The target is a MoaD/ThiS family protein from Nitrososphaerota.

Target sequence: MITLKLLGSIKKYCGKESIIVHEKEIMISSIFSILYQNMSNSKHIDTENLLILINGVDLSISGNGKKIKSGDIVTIANLVHGG

Starting antibody Fv, numbered sequentially along each chain: VH: DVQLQESGPSLVKPSQTLSLTCSVTGDRNIFNFRSWIRKFPGNRLEYMGYVLSAGDTDYNPSLKSRISITRDTSKNQYYLDLNSVTTEDTATYYCANWFLSYWGQGTLVTVSA VL: DIVLTQSPATLSVTPGNSVSLSCRASQSVKVPLHWYQQKSHESPRLLIKYSSYLNSGIPSRFSGSGSGTDFTLSINSVETEDFGMYFCQQDYSDHDTFGGGTKLEIK

Structure prediction before any mutation:
């Protein structure tokens, strides 16, 4: 199973700190569809302003690409901007 | 704002390599996925592949033997090489971010003798 | 690959009327189905993400619905600026695919 760990405003908007996904493998876009289904206000997800970690490593350098597999812990938060 | 701009030759001869550059400005985005998409005459869109900030790639299987997507992190530039082109590779080529929410202006490449 | 079939290929409409555009997937894509507008000489513009969620800055006359294999983009009261091409795209599977497009033109 795949674990979504939700932080900061994402946790607040979903009303949950984690979501369990009972799949062997999914593409990252399915994770966003799950988030939208759990959001109290979907206007607060700006996909261009998200931090996504796969097992503690940024998605863009994790080596997984867009693919998420069973056993992965996906951490999702809004980015904290310096400006 | 993030801006993407494609550049390269507008005319390529059959059997040559099509080489394009995507120059990115204004990007503070930690999602450093850059995708290449092309639009054929007749309005058919084809997703070509992407490159990660770490250099890993994933390619459309139909192009896998001919395509190379690379990056130069010091220049914030991303490159598309398509080998052994034919007239069927004539298209407008776009670079985009991972979510396909920001696209470059596109560059038309004609493959003709 | 997942084939997305858009219909109709061309849709003629008088401004002020409402239209619906269809996208059908060859197999279920669940929810990751997105809609783009492309006007002449412009880049594609994301309208609707994840079947039904309006992208930032897109007028509320655009809406989307569906899941699985059947998806609809609706435009309530078409404006002259809406004419152009419309594409659906899925990123549910390993390989992103696009539909063949629907041309929205003035009647």
């Amino acid at each position: 199973m795949i674990t979504l760990k939700l932080l900061g405003s994402i946790k607040k908007y979903c009303g949950k700190e984690s979501i369990i996904v009972h799949e062997k493998e999914i593409m990252i876009s399915s994770i966003f569809s799950i988030l939208y289904q759990n959001m109290s206000n979907s206007k607060h997800i700006d996909t261009e302003n998200l931090l996504i970690l796969i097992n503690g490593v940024d998605l863009s350098i994790s080596g997984n690409g867009k693919k998420i597999k069973s056993g992965d812990i996906v951490t999702i938060a809004n980015l904290v901007h310096g400006g | 704002d993030v801006q993407l701009q494609e550049s390269g030759p507008s005319l390529v001869k059959p059997s040559q390599t099509l080489s394009l550059t995507c120059s990115v400005t204004g990007d503070r985005n930690i999602f450093n996925f850059r995708s290449w998409i092309r639009k054929f005459p007749g309005n058919r869109l084809e997703y070509m592949g992407y490159v990660l900030s770490a250099g890993d790639t994933d390619y459309n299987p139909s192009l896998k033997s001919r395509i190379s997507i690379t990056r130069d992190t010091s220049k914030n530039q991303y490159y598309l090489d398509l080998n052994s082109v034919t007239t069927e590779d004539t298209a407008t080529y776009y670079c985009a971010n991972w979510f396909l929410s920001y696209w470059g202006q596109g560059t038309l490449v004609t493959v003709s003798a | 690959d997942i084939v997305l079939t858009q219909s109709p290929a061309t849709l003629s409409v008088t401004p002020g009327n409402s239209v619906s555009l269809s996208c059908r997937a060859s197999q279920s894509v669940k929810v990751p189905l997105h809609w783009y507008q492309q006007k002449s000489h412009e880049s594609p513009r994301l309208l609707i993400k994840y079947s039904s969620y309006l992208n930032s800055g897109i007028p509320s006359r655009f809406s989307g619905s569906g899941s699985g294999t059947d998806f609809t983009l609706s435009i309530n009261s078409v404006e002259t600026e809406d004419f152009g091409m419309y594409f659906c795209q899925q990123d549910y599977s390993d390989h992103d695919t696009f539909g063949g497009g629907t041309k929205l033109e003035i009647k």

All structures and binding effects here are computed, not measured, and may be mistaken.

The first round makes the swap H:F31R, and predicted binding is stronger. In CDR-H1, H:Phe31 lies against Leu51, Ile52 and Leu59 (unprefixed residues are the target's; H: and L: mark the heavy and light chains). Arginine keeps the Ile52 contact and hydrogen-bonds to the backbone of Thr47 and Leu50, suggesting that this patch rewards a long side chain with a polar tip. This design becomes the parent.

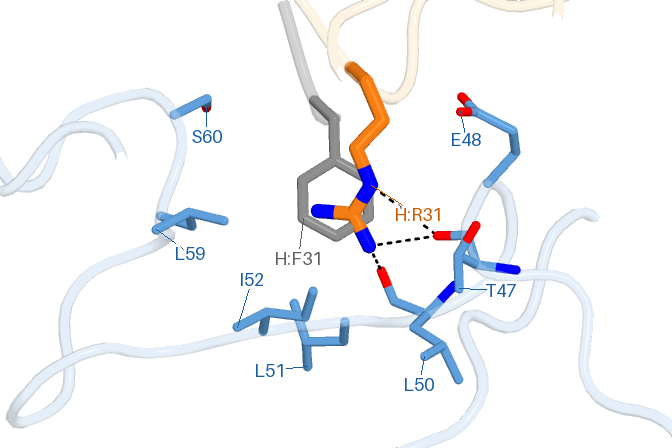
H:F31R near Thr47, Leu50 and Ile52, with the old side chain gray, the new one orange and target residues blue. Here and below, any dashes link polar atoms that lie close in one sampled model; the discussion ignores those that don't recur across predictions.

H:R31Y + L:V31L + L:D96T ranks far lower. No reliable complex emerges, so only the parent's contacts can guide us. The swaps disturb the arginine's backbone hydrogen bonds, the fit of L:Val31 against Ser33, and the salt bridge from L:Asp96 to Lys66. Any of these could matter.

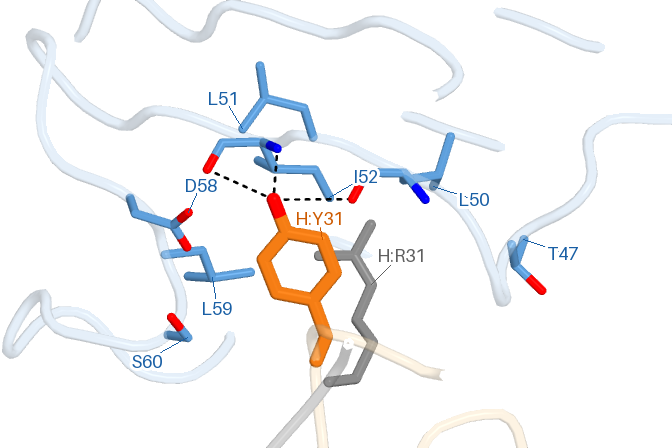
H:R31Y beside Thr47, Leu50 and Ile52.

With H:Y102W, predicted affinity is essentially unchanged, and the parent stays. The CDR-H3 tyrosine rests on Glu48, whereas the larger tryptophan only grazes it, so this contact probably contributes little.

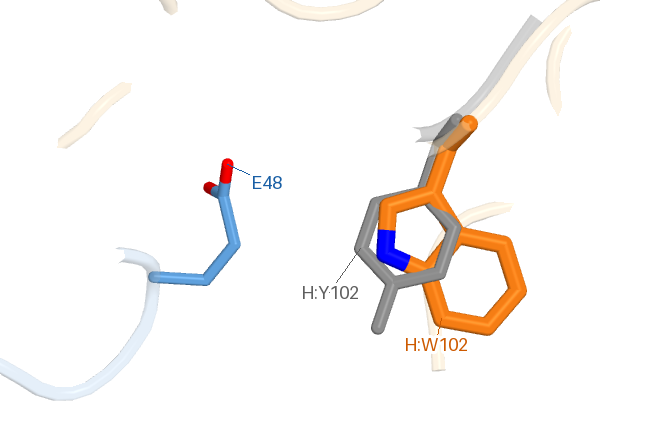
H:Y102W next to Glu48.

Round four, H:A54G + H:F99Q + L:D94E, comes out ahead in the prediction. In CDR-H3, glutamine keeps the phenylalanine's contacts with Phe32, Thr47 and Glu48 and adds hydrogen bonds to the last two, a plausible match for a partly polar surface. H:Gly54 trades packing on Ile61 for a main-chain hydrogen bond with Ser60, while L:Glu94 preserves the Lys67 salt bridge. The credit cannot be divided, and all three swaps pass into the new parent.

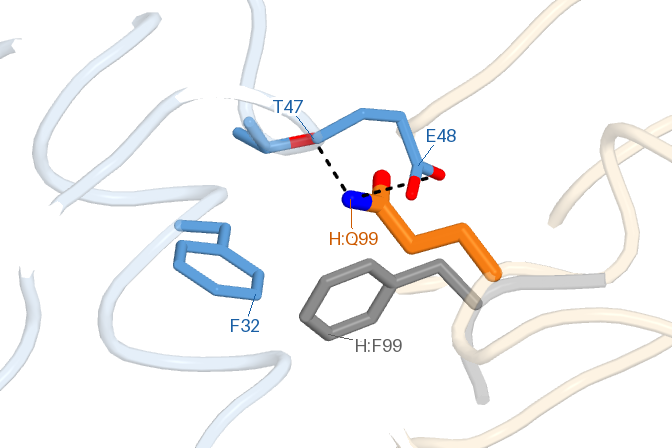
H:F99Q among Phe32, Thr47 and Glu48.

Predicted binding is weaker for H:R31K + H:Y50H + L:D91E. Lysine retains the salt bridge that H:Arg31 now makes with Asp58, and L:Glu91 adds one with Lys66. However, the histidine's hydrogen bond goes to the backbone of Asn64 instead of Lys66, H:Gly54 loses its bond to Ser60, and H:Gln99 leaves Phe32. The extra charge pair may not make up for these shifts.

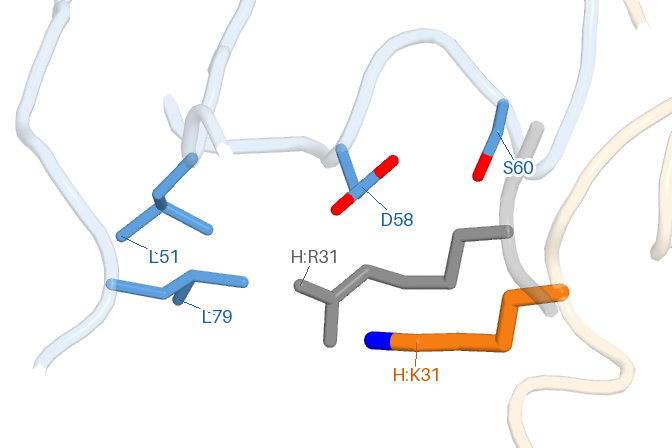
H:R31K near Asp58 and Ser60.

On its own, L:P32H ranks much lower. The CDR-L1 proline sits against Ser29 and Ser33 on a target helix; histidine keeps both, reaches Ser30 and hydrogen-bonds to Ser33. Meanwhile H:Tyr50 loses its bond to Lys66 and H:Trp98 comes off Leu59. Proline's compact, rigid ring may help seat the whole antibody.

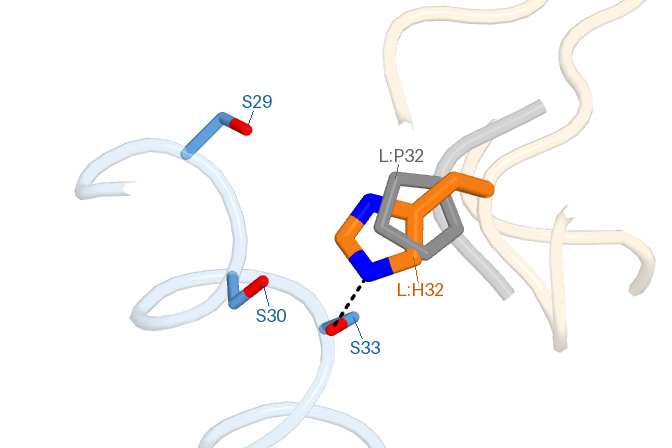
L:P32H against Ser29, Ser30 and Ser33.

Next comes H:L52D + H:S53G + H:D56G, all in CDR-H2, and predicted affinity is higher. H:Asp52 gives up the leucine's packing on Ser60, H:Gly53 replaces the serine's hydrogen bond to Ser60 with one between backbones, and position 56 goes from brushing Gly63 to no lasting contact. Nearby, H:Tyr50 gains Gly65 and H:Trp98 bonds to Lys66 through its backbone. A trimmer, more flexible loop perhaps settles better here. The three swaps carry forward together.

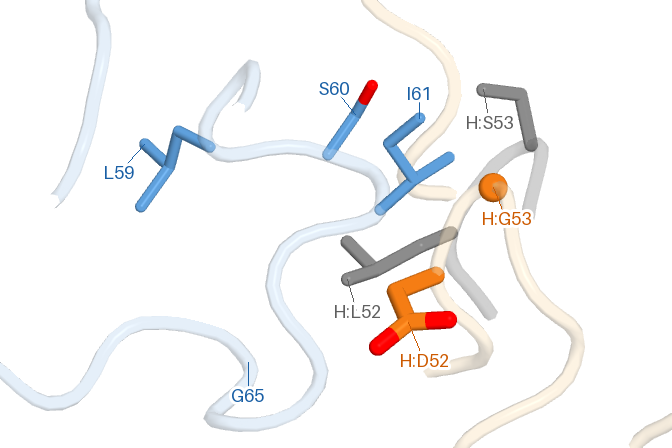
H:L52D + H:S53G alongside Leu59, Ser60, Ile61 and Gly65.

L:Y50R + L:Y92S + L:S93R falls far behind in the prediction and yields no trustworthy pose. In the parent, L:Tyr50 of CDR-L2 spreads across Ser29, Phe32, Ser33 and Tyr36, while the other two residues hardly reach the target. Losing that ring is the likeliest cause, though it is not tested alone.

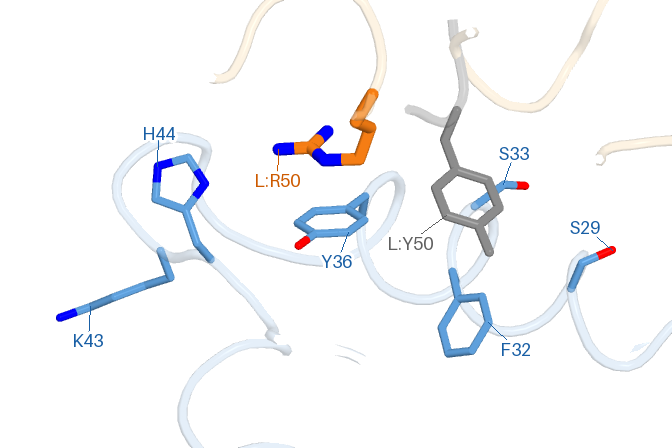
L:Y50R near Ser29, Phe32, Ser33 and Tyr36.

The ninth round, H:N32G + H:S101T + L:P32N, ranks lower. Both heavy-chain positions are marginal to the interface before and after. L:Asn32 hydrogen-bonds to Ser29, Ser30 and Ser33, yet H:Phe33 and H:Gly53 lose their hold on Ser60, and H:Trp98 its bond to Glu48. As with histidine, new bonds at the proline's site come with losses across the heavy chain.

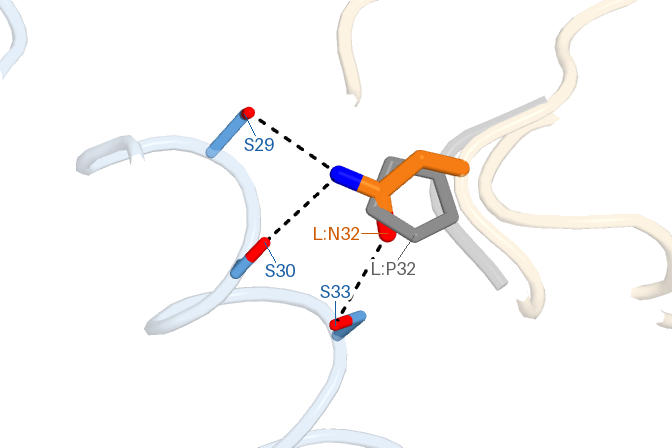
L:P32N facing Ser29, Ser30 and Ser33.

For H:R31K + L:Y53L + L:D91F, predicted binding is much weaker. The complex is too uncertain to read new contacts from. In the parent, H:Arg31 engages Glu48, Leu50, Ile52 and Asp58, L:Tyr53 both packs and hydrogen-bonds at Tyr36, and L:Asp91 sits on Ser29. Leucine cannot supply the tyrosine's hydroxyl, and phenylalanine may crowd Ser29, but the effects are inseparable.

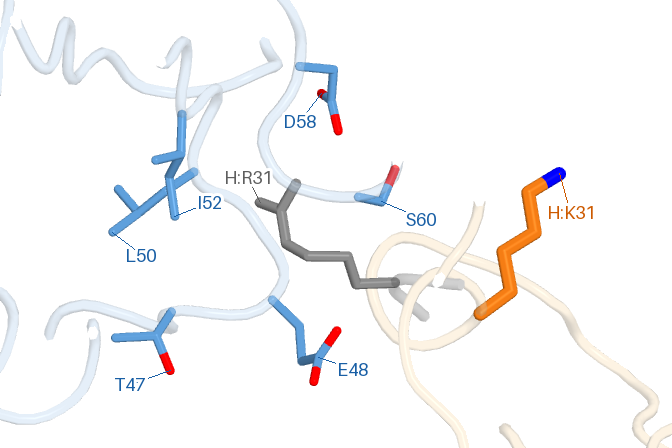
H:R31K overlaid on the parent's pose, near Glu48, Leu50, Ile52 and Asp58.

The single framework swap L:K49D gives far lower predicted affinity. Lysine hydrogen-bonds to Tyr36; the shorter, oppositely charged aspartate engages His44 instead. H:Gln99 also loses its Phe32 contact and its bond to Glu48, so the lysine may help keep both chains in register.

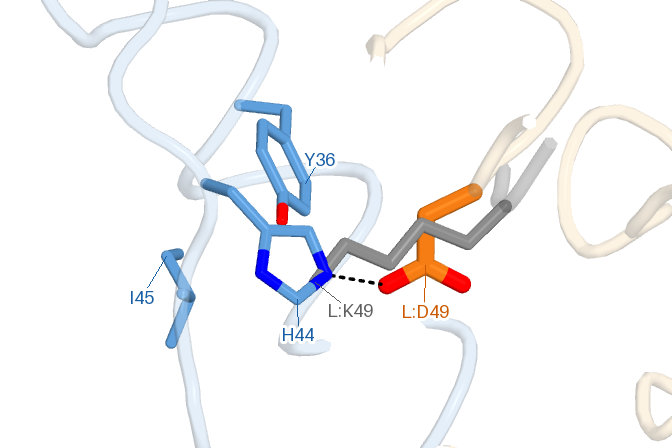
L:K49D with Tyr36 and His44.

H:I30L + H:F33I + H:D52N finishes about level in the prediction and is not kept. Leucine lies on Glu48 just as isoleucine does. H:Ile33 holds only Ser60 out of the phenylalanine's Leu59, Ser60, Gly65 and Lys66, while H:Asn52 moves onto Ser60 and bonds to the Ser62 backbone. H:Arg31 exchanges Ile52 and Asp58 for Thr47 and Leu59. Gains and losses may simply cancel.

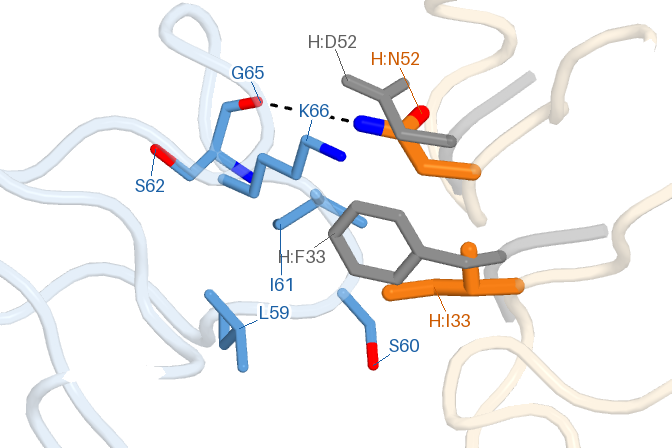
H:F33I + H:D52N along Leu59, Ser60, Ser62, Gly65 and Lys66.

With H:R28S + L:P32N + L:S93T, the design ranks below the parent. Serine forfeits the CDR-H1 salt bridge from H:Arg28 to Asp46, and position 93 still only skims Met27. L:Asn32 again bonds to the three serines, and H:Phe33 and H:Gly53 again lose their Ser60 contacts. That repetition casts suspicion on replacing the proline, although the missing salt bridge could contribute.

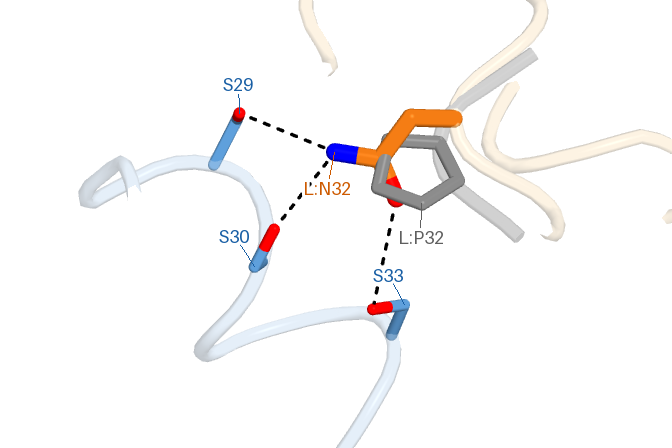
L:P32N beside Ser29, Ser30 and Ser33.

Predicted affinity is much lower with H:N97F + H:W98K + L:D91L, and no dependable binding mode is found. The parent's H:Trp98, in CDR-H3, contacts Ile28, Phe32, Leu59 and Lys66, and both it and H:Asn97 hydrogen-bond to Glu48. Lysine seems a poor substitute on that largely hydrophobic patch, but the swaps also remove the asparagine's amide and put a leucine against Ser29.

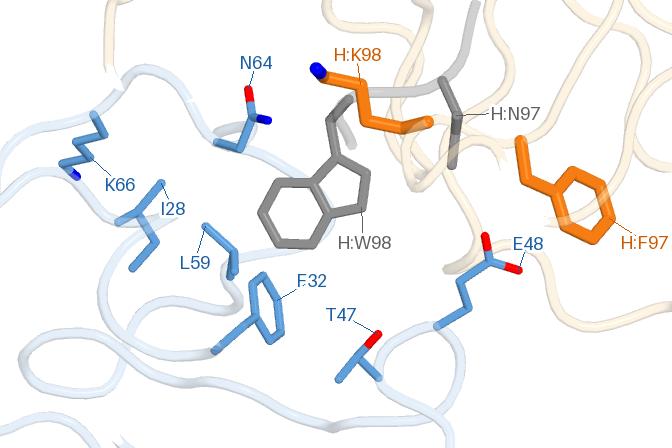
H:N97F + H:W98K near Ile28, Phe32, Glu48, Leu59 and Lys66.

L:K30L alone comes out far behind in the prediction. The CDR-L1 lysine forms a salt bridge with Glu23, whereas leucine finds no stable partner. Nothing else visibly changes, which points to that charge pair as an important anchor.

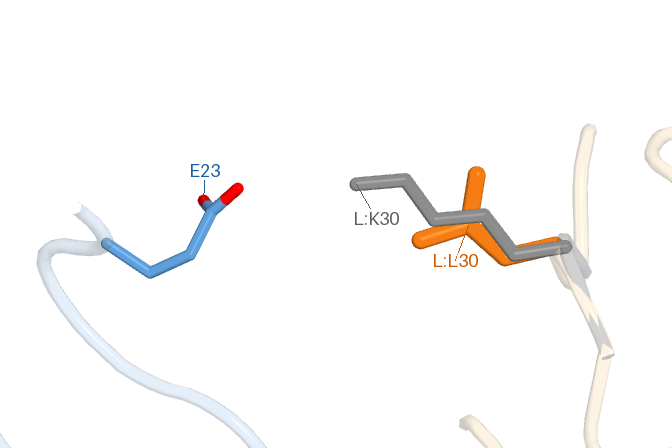
L:K30L opposite Glu23.

H:R28K + H:G54Y + L:E94W ranks far below the parent. H:Lys28 fails to hold Asp46 despite keeping the charge. H:Tyr54 gains packing on Ile61, and L:Trp94 lies on Met27 and Lys67, escaping the like-charged Glu25 but surrendering the Lys67 salt bridge. H:Arg31 also loses Asp58. Added aromatic surface apparently does not compensate for three lost charge pairs.

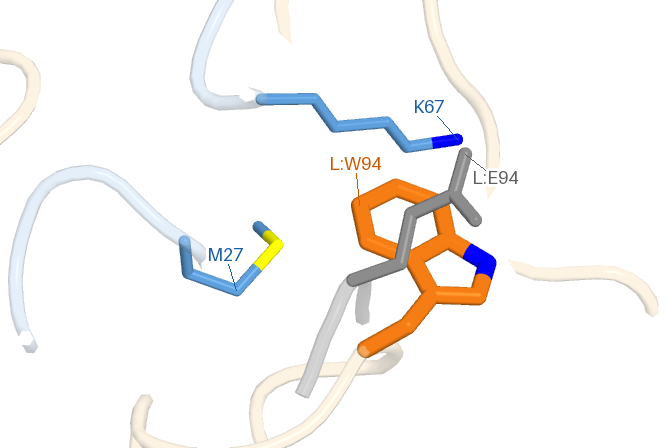
L:E94W against Met27 and Lys67.

The best design is therefore the parent from round seven, carrying H:F31R + H:L52D + H:S53G + H:A54G + H:D56G + H:F99Q + L:D94E. It ranks far higher than the start, and its interface is modelled with confidence.

Final sequence: VH: DVQLQESGPSLVKPSQTLSLTCSVTGDRNIRNFRSWIRKFPGNRLEYMGYVDGGGGTDYNPSLKSRISITRDTSKNQYYLDLNSVTTEDTATYYCANWQLSYWGQGTLVTVSA VL: DIVLTQSPATLSVTPGNSVSLSCRASQSVKVPLHWYQQKSHESPRLLIKYSSYLNSGIPSRFSGSGSGTDFTLSINSVETEDFGMYFCQQDYSEHDTFGGGTKLEIK

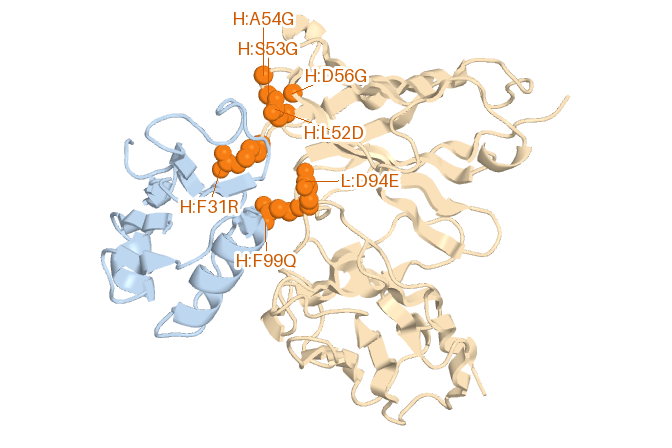
The whole final complex, with the target pale blue, the binder pale orange and side chains that differ from the start as orange spheres.

What the predictions favor is an aromatic center ringed by charged and polar anchors. Single swaps give the firmest evidence: arginine at H:31 to reach the Leu50 backbone and Asp58, lysine at L:30 for Glu23, lysine at L:49 for Tyr36, and compact proline at L:32 against Ser29 and Ser33.

Contacts and combined swaps suggest keeping H:Trp98 on Ile28, Phe32 and Leu59, H:Tyr50 at Lys66, and L:Tyr50 and L:Tyr53 along the helix bearing Tyr36. They also support amides at H:97 and H:99 for Glu48, a glycine-rich CDR-H2 beside Ser60, arginine at H:28 for Asp46, and acidic residues at L:91 by Ser29 and L:94 by Lys67. H:102 appears more tolerant, as perhaps do H:30 and H:33. The predictions argue against trading salt bridges for hydrophobic bulk, assuming lysine can stand in for arginine, and adding local hydrogen bonds at the cost of contacts elsewhere.